Biochemist: The target is a putative Dc3 protein from Entamoeba, possibly just one domain of it. Its sequence is: MNNTQVEFIFNLLDKDKSGYLDRDEFCEGLIEFYHITDDKKESYREIFNDIFLLADGKGLFNSRDNKITLREFKNICSLLPTETKQTDVIVGTVAFKLVDSNNSGKVNKKELITFLKKTGIHLKKGEVDVLMDSIDEDGDGKISLQEFMLLYDL

The starting design is a 79-residue minibinder: RKKRKKLKRKLYRAFFKFLRIMRRAGPDDDSGDEAIAEILEQAEERAKGEEDELARRLLAAIRARVRERRRARRRRRRR

Structure prediction before any mutation:
């Protein structure tokens, strides 16, 4: 999306003209924009919610006002891949890029822990290792985009 | 071998679904308990007789979380 399209969508979603989107406006607006079918709405709501939480600038946005600025919305939209029209790939790639903070192309154990923590999931000591070992099909200690997307029922 | 990969995927996706329900429901909210019980029942059925170590550890993790939630809820209701 170009900047003009992004601003148009933001202004459409920001119905009260507050200059901010709350979490519900963000999720429901993207569901409508991508024409998500009813049978997939809950799965996409989960990943859009995680994207919102990852993008709030401090990682625990739920403990705050739960608002996203136009600047933050532009930053999220800039992560969208330009080579595909498949919505699951677009949305999964945005979430993955927000987790892969060093842009290495894979998610390591520390990044997985941080991702889960930012999205409100606190794993016990042994659970992190079991989960990482189960997702990591290649055994390289890292999670690919394809493996990461399997966490969501898209 | 492909069978084990598909089972493992179903189990860790079930584990994530369980954790997300736990995040939403909170400790005093019963709304997720029926879904949690269903996730556990399906996970046990899929993994019955399975000897793969990771699959058994995933199922054990789900079981432990369900047991912990039930104990914590009983304690709060008695107080």
């Amino acid at each position: 999306m170009n900047n003009t399209q992004v601003e148009f969508i933001f202004n459409l979603l920001d119905k009260d003209k507050s200059g901010y989107l709350d979490r519900d406006e963000f999720c429901e607006g993207l569901i409508e924009f991508y024409h998500i079918t009813d049978d997939k709405k809950e799965s996409y709501r989960e990943i859009f919610n995680d994207i919102f939480l990852l993008a709030d600038g401090k990682g625990l946005f739920n403990s705050r006002d739960n608002k996203i600025t136009l600047r933050e919305f532009k930053n999220i939209c800039s992560l969208l891949p330009t080579e595909t029209k498949q919505t699951d790939v677009i949305v999964g790639t945005v979430a993955f890029k927000l987790v892969d903070s060093n842009n290495s192309g894979k998610v390591n154990k520390k990044e997985l822990i941080t991702f889960l923590k930012k999205t409100g999931i606190h794993l016990k000591k042994g659970e992190v290792d079991v989960l990482m070992d189960s997702i990591d099909e290649d055994g390289d200690g890292k999670i690919s985009l394809q493996e990461f997307m399997l966490l969501y029922d898209l | 071998r492909k069978k084990r990969k598909k089972l493992k995927r179903k189990l860790y996706r079930a584990f994530f679904k369980f954790l997300r329900i736990m995040r939403r429901a909170g400790p005093d909210d019963d709304s997720g308990d029926e879904a949690i019980a269903e996730i556990l029942e399906q996970a046990e059925e899929r993994a019955k007789g399975e000897e793969d170590e990771l699959a058994r550890r995933l199922l054990a993790a789900i079981r432990a979380r369900v047991r912990e939630r039930r104990r914590a809820r009983r304690r709060r209701r008695r107080r």

What is the site like?

Structural biologist: It spans target helices and loops, with hydrophobic residues such as Ile121, Leu131 and Leu151 and acidic ones such as Glu46, Asp50 and Glu137. The binder faces it with helices 1 and 3. All structures here, and all verdicts on whether binding rises, falls or holds, are computed rather than measured. Mutated residues are always the binder's, and the partners they touch are the target's.

Biochemist: Take Arg9Gln, Leu19Phe and Arg24Tyr in helix 1, with Leu54Gly in helix 3. Arg9 and Arg24 form salt bridges with Glu137 and Glu46, Leu19 touches Ile121 and Leu123, and Leu54 meets Asp133. Does this variant help, hurt or do neither?

Structural biologist: It is predicted to hurt. Both salt bridges vanish, and Phe19 trades Ile121 for Glu127. Lost charge pairing may contribute, as may glycine's tendency to loosen helices.

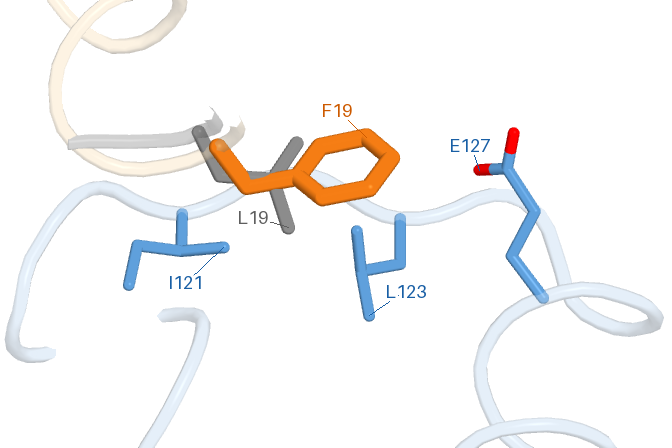
Leu19Phe, with the old side chain gray, the new one orange, and target Ile121, Leu123 and Glu127 blue. Each close-up shows one of several predicted models, with close polar atoms joined by dashes; the text goes by what most predictions agree on, which may be fewer bonds.

Biochemist: Consider Phe16Tyr, Arg24Glu, Leu54Phe and Leu58Met. Phe16 in helix 1 rests against Leu116 and Leu151, and Leu58 in helix 3 against Val130 and Ser134. Is this a worse binder than the incumbent, our best design so far?

Structural biologist: Yes, it is predicted to bind worse, with no reliable pose. Possibly Glu24 repels target Glu46, or the tyrosine hydroxyl suits the leucines poorly.

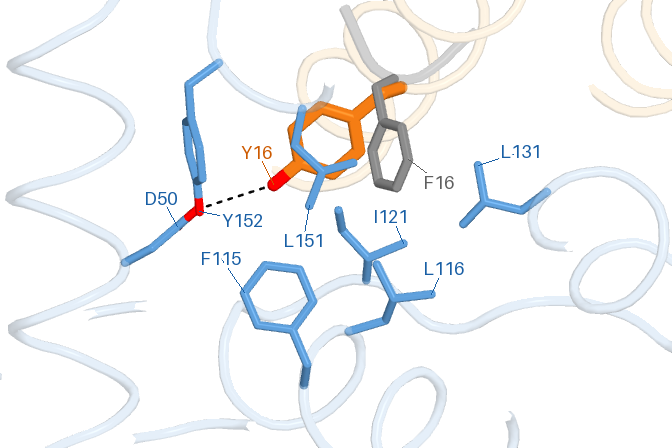
Phe16Tyr among target Leu116, Ile121, Leu131 and Leu151.

Biochemist: Binder Lys8 has no steady partner. Which way does binding move with Lys8Arg, Arg9Met, Arg24Met and Leu54Ile, which replace both of those bridging arginines?

Structural biologist: It stays about flat in the prediction, so the starting design remains. Met9 reaches Ile135, Ile54 adds Ser134, and binder Lys5 takes over the Glu137 bridge, perhaps offsetting the losses.

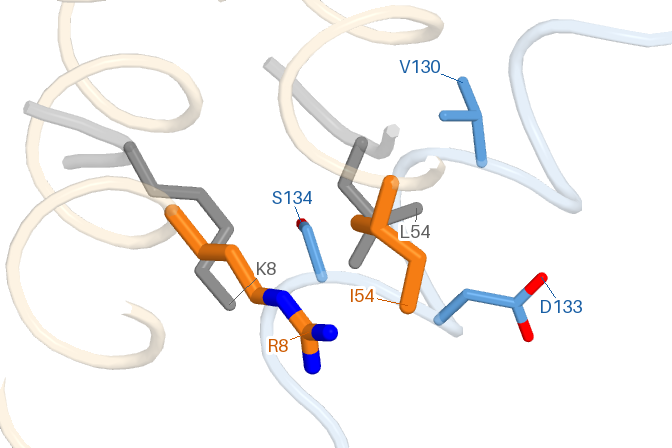
Leu54Ile and Lys8Arg beside target Val130, Asp133 and Ser134.

Biochemist: Would Lys2Arg, Phe16Met and Arg65His be a gain or a loss? Lys2 has no steady contact, Phe16 has its leucines, and Arg65 in helix 3 engages Glu127, Lys124 and the His122 backbone.

Structural biologist: A predicted loss. Met16 touches Leu131 and Leu151, while His65 keeps only Glu127, with a hydrogen bond replacing the salt bridge. No single mutation can be blamed.

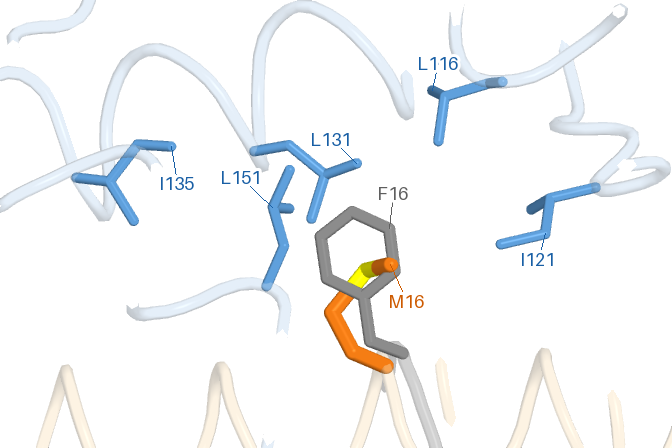
Phe16Met near target Leu116, Leu131 and Leu151.

Biochemist: Do Tyr12Leu, Phe15Tyr and Arg20Phe, all in helix 1, compromise recognition? Tyr12 covers Ser134, Ile135, Leu150 and Leu151, and Phe15 meets Glu127. Arg20 touches Tyr152 and hydrogen-bonds to the Leu151 backbone.

Structural biologist: Yes, predicted recognition suffers badly, and no dependable pose emerges. Phenylalanine cannot supply arginine's side-chain hydrogen bond, which is one plausible cause.

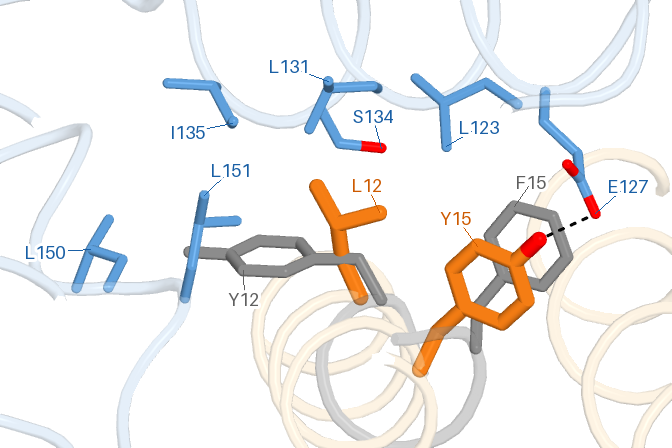
Tyr12Leu and Phe15Tyr with target Glu127, Ser134, Ile135 and Leu150.

Biochemist: Rate Lys8Arg, Tyr12Val, Ala61Ile and Arg65His: helpful, harmful or neutral? Ala61 in helix 3 only grazes Glu127, the salt-bridge partner of Arg65.

Structural biologist: Helpful, by prediction, and this becomes the incumbent. Ile61 lies against Glu127 and Val130, Val12 keeps Ser134 and Ile135, and binder Phe15 shifts onto Leu131. Arg8 brushes Ser134, and His65 hydrogen-bonds to Glu127. Better hydrophobic fit may outweigh the salt bridges lost at binder positions 13, 65 and 68.

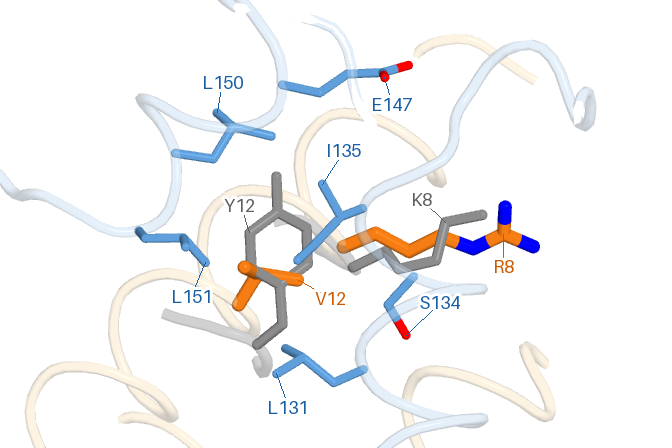
Tyr12Val and Lys8Arg near target Leu131, Ser134 and Ile135.

Biochemist: In this incumbent, Arg20 also bridges to Glu46 and Asp50, while Arg23 holds Asp50, Gly120 and the Thr119 backbone. Is the binder worse after Arg20Met and Arg23Thr?

Structural biologist: Yes, predicted binding is far worse, and the binder cannot be placed with confidence. Removing both positive charges probably leaves that acidic patch poorly matched.

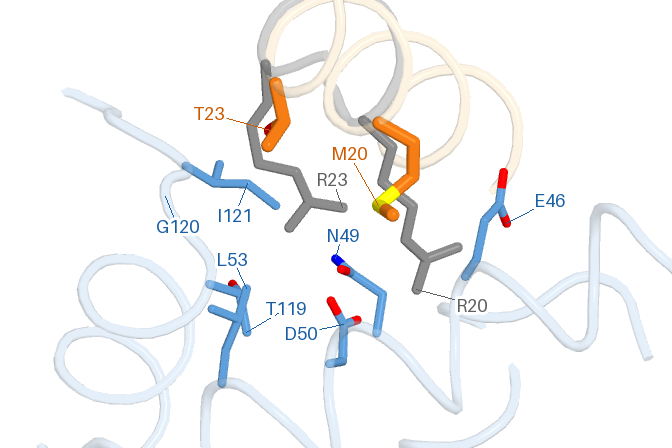
Arg20Met and Arg23Thr, laid onto the earlier design's pose, beside target Glu46, Asp50 and Thr119.

Biochemist: Where does binding go with Phe16Met and Lys17Arg? Phe16 now contacts Phe115, Leu116, Ile121 and Leu151, and Lys17 has no regular partner.

Structural biologist: Upward in the prediction, so both are carried forward. Met16 settles against Leu131 and Leu151, and Arg17 just reaches Asp153. Phe16Met appeared earlier in a losing variant, so its value may depend on neighbours such as binder Val12, or Arg17 may supply the gain.

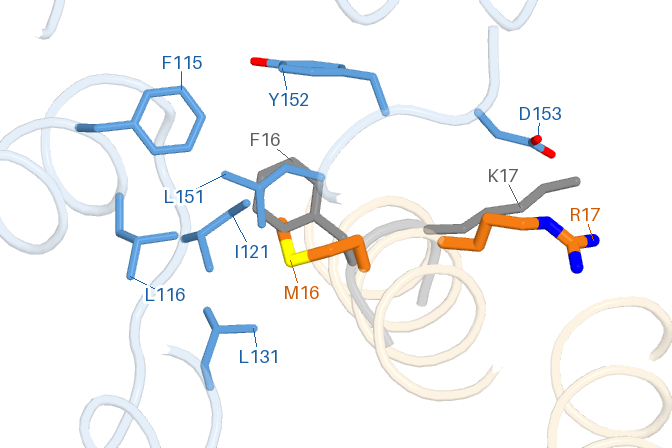
Phe16Met and Lys17Arg with target Leu116, Leu131, Leu151 and Asp153.

Biochemist: Are Arg13Asn and Met16Ile a gain or a loss? Arg13 leans on Leu150, and Met16 on Leu131 and Leu151.

Structural biologist: A large predicted loss. Asn13 only skims Leu150 and Asp153, and binder Val12 loses a contact with Leu150, so packing there may be weakened. Ile16 keeps methionine's partners, leaving the size of the drop partly unexplained.

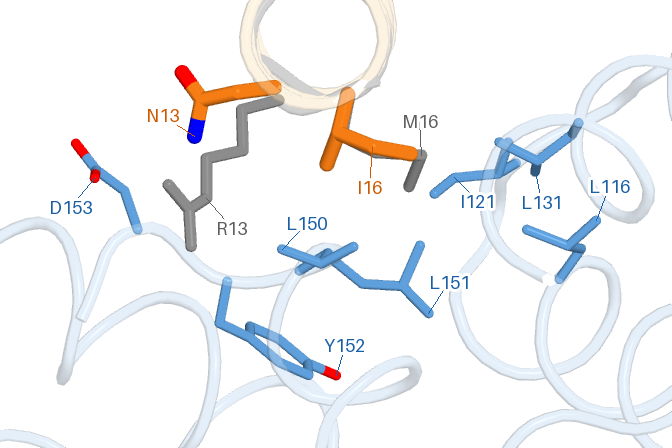
Met16Ile and Arg13Asn near target Leu131, Leu150 and Leu151.

Biochemist: Do Leu19Trp and Arg57Leu compromise recognition? Leu19 sits against Ile121 and Leu123, and Arg57 in helix 3 against Val130.

Structural biologist: Yes, modelled recognition is poorer. Both positions keep their partners and Trp19 adds His122, so the contacts don't explain it.

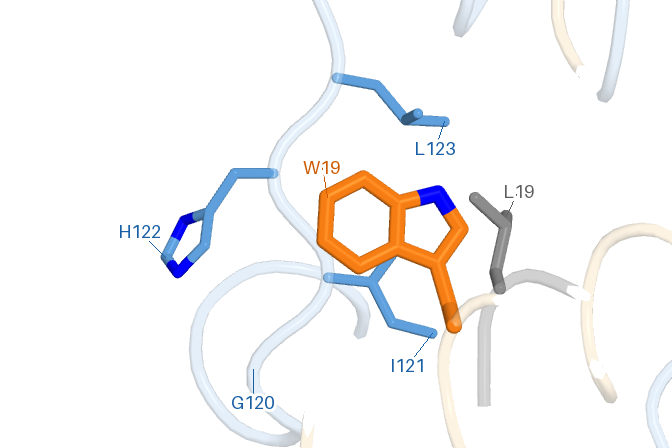
Leu19Trp beside target Ile121, His122 and Leu123.

Biochemist: How would you rate Arg13Glu, Arg20Glu, Leu54Ile and Ile61Trp? The old residues' partners include Leu150, Asp50, Asp133 and Val130, respectively.

Structural biologist: They are predicted to hurt greatly, leaving no trustworthy pose. Glu20 would face target Glu46 and Asp50, making repulsion likely, and tryptophan may crowd helix 3.

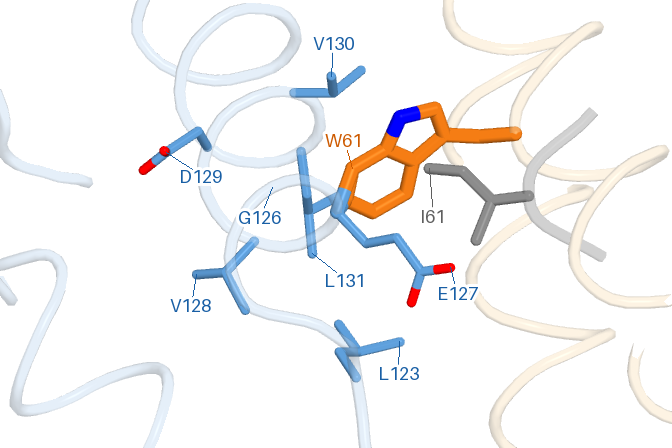
Ile61Trp near target Leu123, Glu127 and Val130.

Biochemist: Is a variant with Arg8Phe, Arg13Tyr, Arg20Asn and Arg23Ile worse than the incumbent? Arg8 brushes Ser134, Arg13 meets Leu150, and the other two engage Glu46 and Asp50.

Structural biologist: Yes, it is expected to bind far worse, and its pose is uncertain. Losing Arg20 and Arg23 together is again a likely reason, though four charges disappear at once.

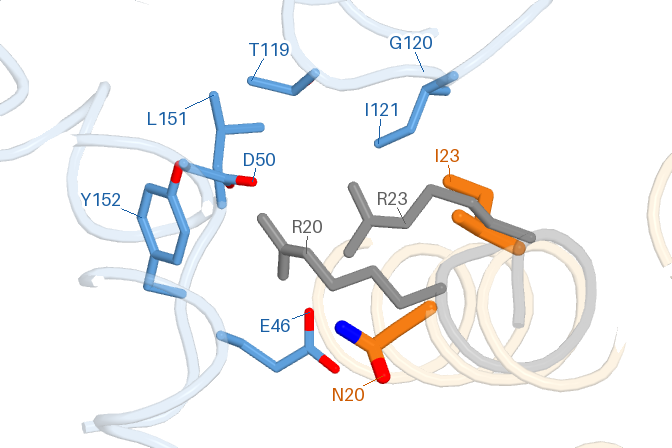
Arg23Ile and Arg20Asn, laid onto the earlier design's pose, with target Glu46, Asp50 and Tyr152.

Biochemist: Which direction does binding take with Phe15Tyr, Arg20Trp and Leu54Glu? Phe15 now touches Leu123, Arg20 pairs with Asp50, and Leu54 rests on Asp133.

Structural biologist: Steeply downward, as computed. Trp20 keeps Tyr152 and the Leu151 hydrogen bond but lacks the salt bridge. Tyr15 makes only glancing contacts, and Glu54 brings negative charge close to Asp133. All three could contribute.

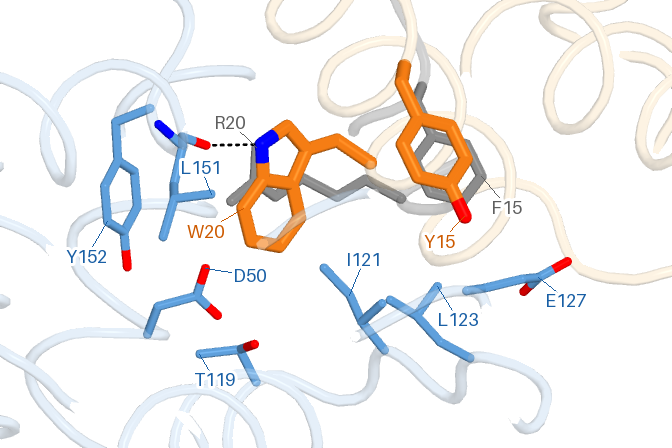
Arg20Trp and Phe15Tyr among target Asp50, Leu123, Leu151 and Tyr152.

Biochemist: Would Val12His, Leu19Met and Ile61Lys bring a gain or a loss? Val12 nestles among Leu131, Ser134, Ile135 and Leu150, Leu19 meets Ile121 and Leu123, and Ile61 meets Glu127 and Val130.

Structural biologist: A heavy predicted loss, without a convincing pose. Polar histidine and charged lysine probably suit these largely hydrophobic contacts poorly.

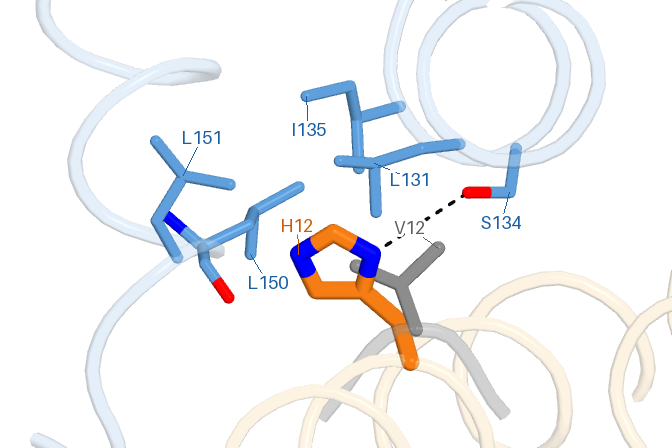
Val12His beside target Leu131, Ser134, Ile135 and Leu150.

Biochemist: Do Arg1Ala, Lys5Arg, Arg9Lys and Arg57Glu compromise recognition? Arg1, in a loop, has no steady partner. Lys5 touches Glu137, Arg9 bridges to it, and Arg57 lies on Val130.

Structural biologist: No, predicted recognition is essentially unaffected, and the incumbent stays. Arg5 and Lys9 both bridge to Glu137, and Glu57 still touches Val130, suggesting that this contact needs no positive charge.

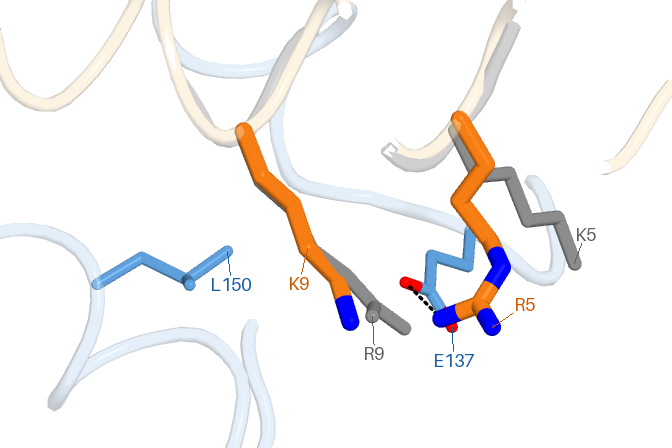
Arg9Lys and Lys5Arg with target Glu137 and Leu150.

Biochemist: Rate Val12Phe and Arg20Ile, which replace the valine beside Ile135 and the arginine paired with Asp50.

Structural biologist: They hurt predicted binding severely, and no pose is secure. Phenylalanine might crowd the site, but the starting design accommodates tyrosine there, so I suspect the loss of Arg20 more.

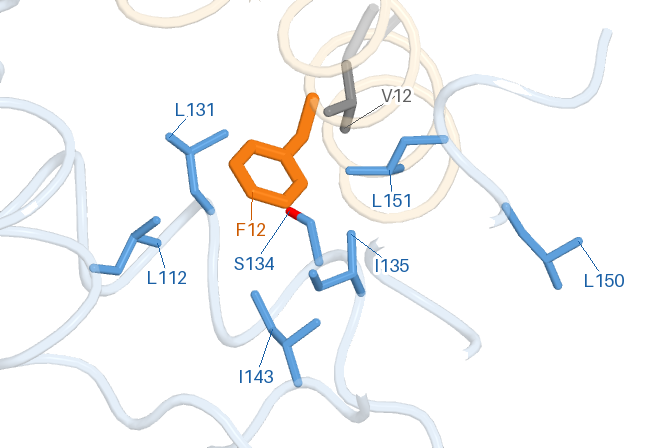
Val12Phe among target Leu131, Ile135, Leu150 and Leu151.

Biochemist: Is the binder worse after Arg1Ser, plus Ala14Leu and Ile21Arg in helix 1? None of the old residues steadily touches the target.

Structural biologist: No, it is predicted to bind better and becomes the incumbent. The new residues make no steady contact either. Binder Arg8 settles onto Ser134, while Lys5, Leu58 and His65 lose some packing, so the contacts don't explain the gain.

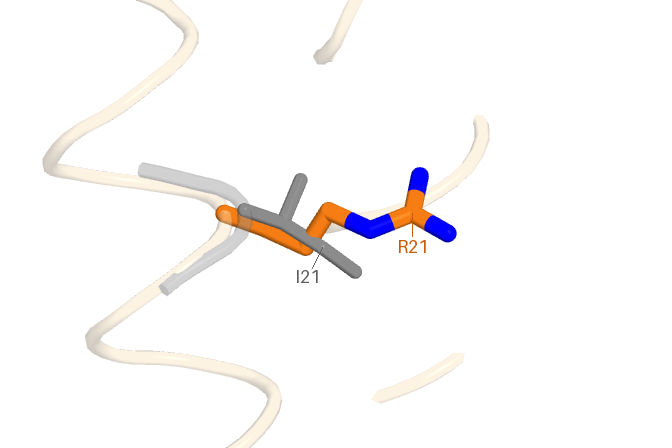
Ile21Arg, with no target residue close enough to be drawn.

Biochemist: Which way does binding move with Arg8Pro, Met16Ala and Arg57Lys? Arg8 touches Ser134, Met16 spans Leu131 and Leu151, and Arg57 meets Val130.

Structural biologist: Far downward, by prediction. Pro8 loses Ser134, Ala16 loses Leu131 and binder Phe15 leaves Leu123, while Lys57 keeps Val130. Proline probably distorts helix 1, and alanine may leave a gap.

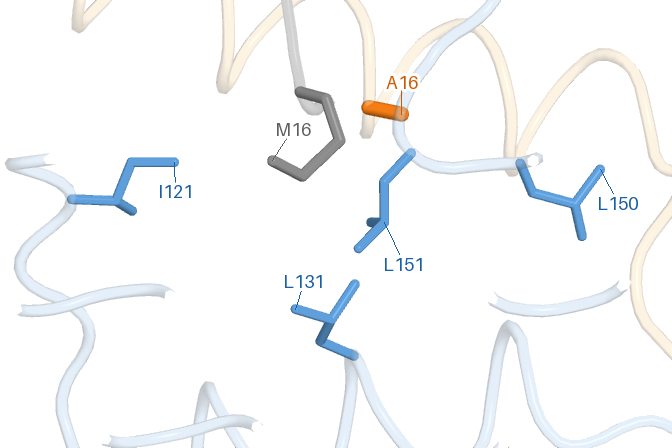
Met16Ala near target Ile121, Leu131, Leu150 and Leu151.

Biochemist: Which design is best overall?

Structural biologist: The one carrying Arg1Ser, Lys8Arg, Tyr12Val, Ala14Leu, Phe16Met, Lys17Arg, Ile21Arg, Ala61Ile and Arg65His. It is predicted to bind far better than the start, with a confidently modelled interface. Its sequence is: SKKRKKLRRKLVRLFMRFLRRMRRAGPDDDSGDEAIAEILEQAEERAKGEEDELARRLLAIIRAHVRERRRARRRRRRR

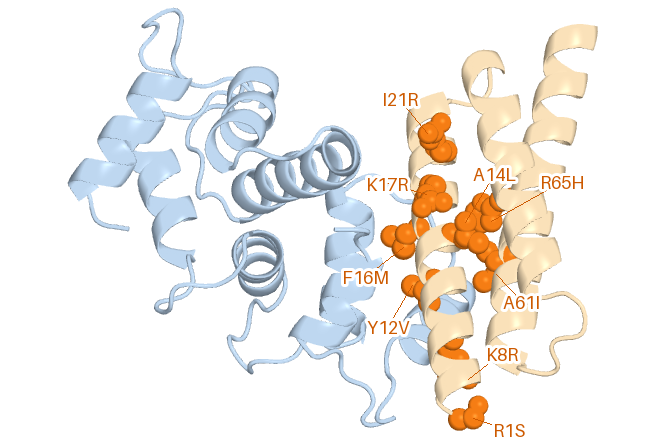
The final complex, with the target pale blue, the binder pale orange, and side chains that differ from the start as orange spheres.

Biochemist: So what does this target want from a binder?

Structural biologist: The predictions favor a hydrophobic stripe on helix 1, flanked by positive charge. Binder Val12, Phe15, Met16 and Leu19 cover target Ile121, Leu123, Leu131, Ile135, Leu150 and Leu151. Binder Arg20 and Arg23 pair with Glu46 and Asp50 and hydrogen-bond to the target backbone. Every variant lacking Arg20 fares far worse, although none changes it alone. Binder Arg9, Arg17 and Arg24 add salt bridges, and those at 9 and 24 appear more replaceable. On helix 3, the favored design sets aliphatic Leu54, Leu58 and Ile61 along target Glu127, Val130 and Asp133, with binder His65 hydrogen-bonding to Glu127.

Because the mutations come in groups, the cautions are inferences. The predictions disfavor acidic residues facing the target's acids, histidine at binder position 12, lysine at 61, large aromatics at 19 or 61, alanine at 16, and proline or glycine within the contacting helices.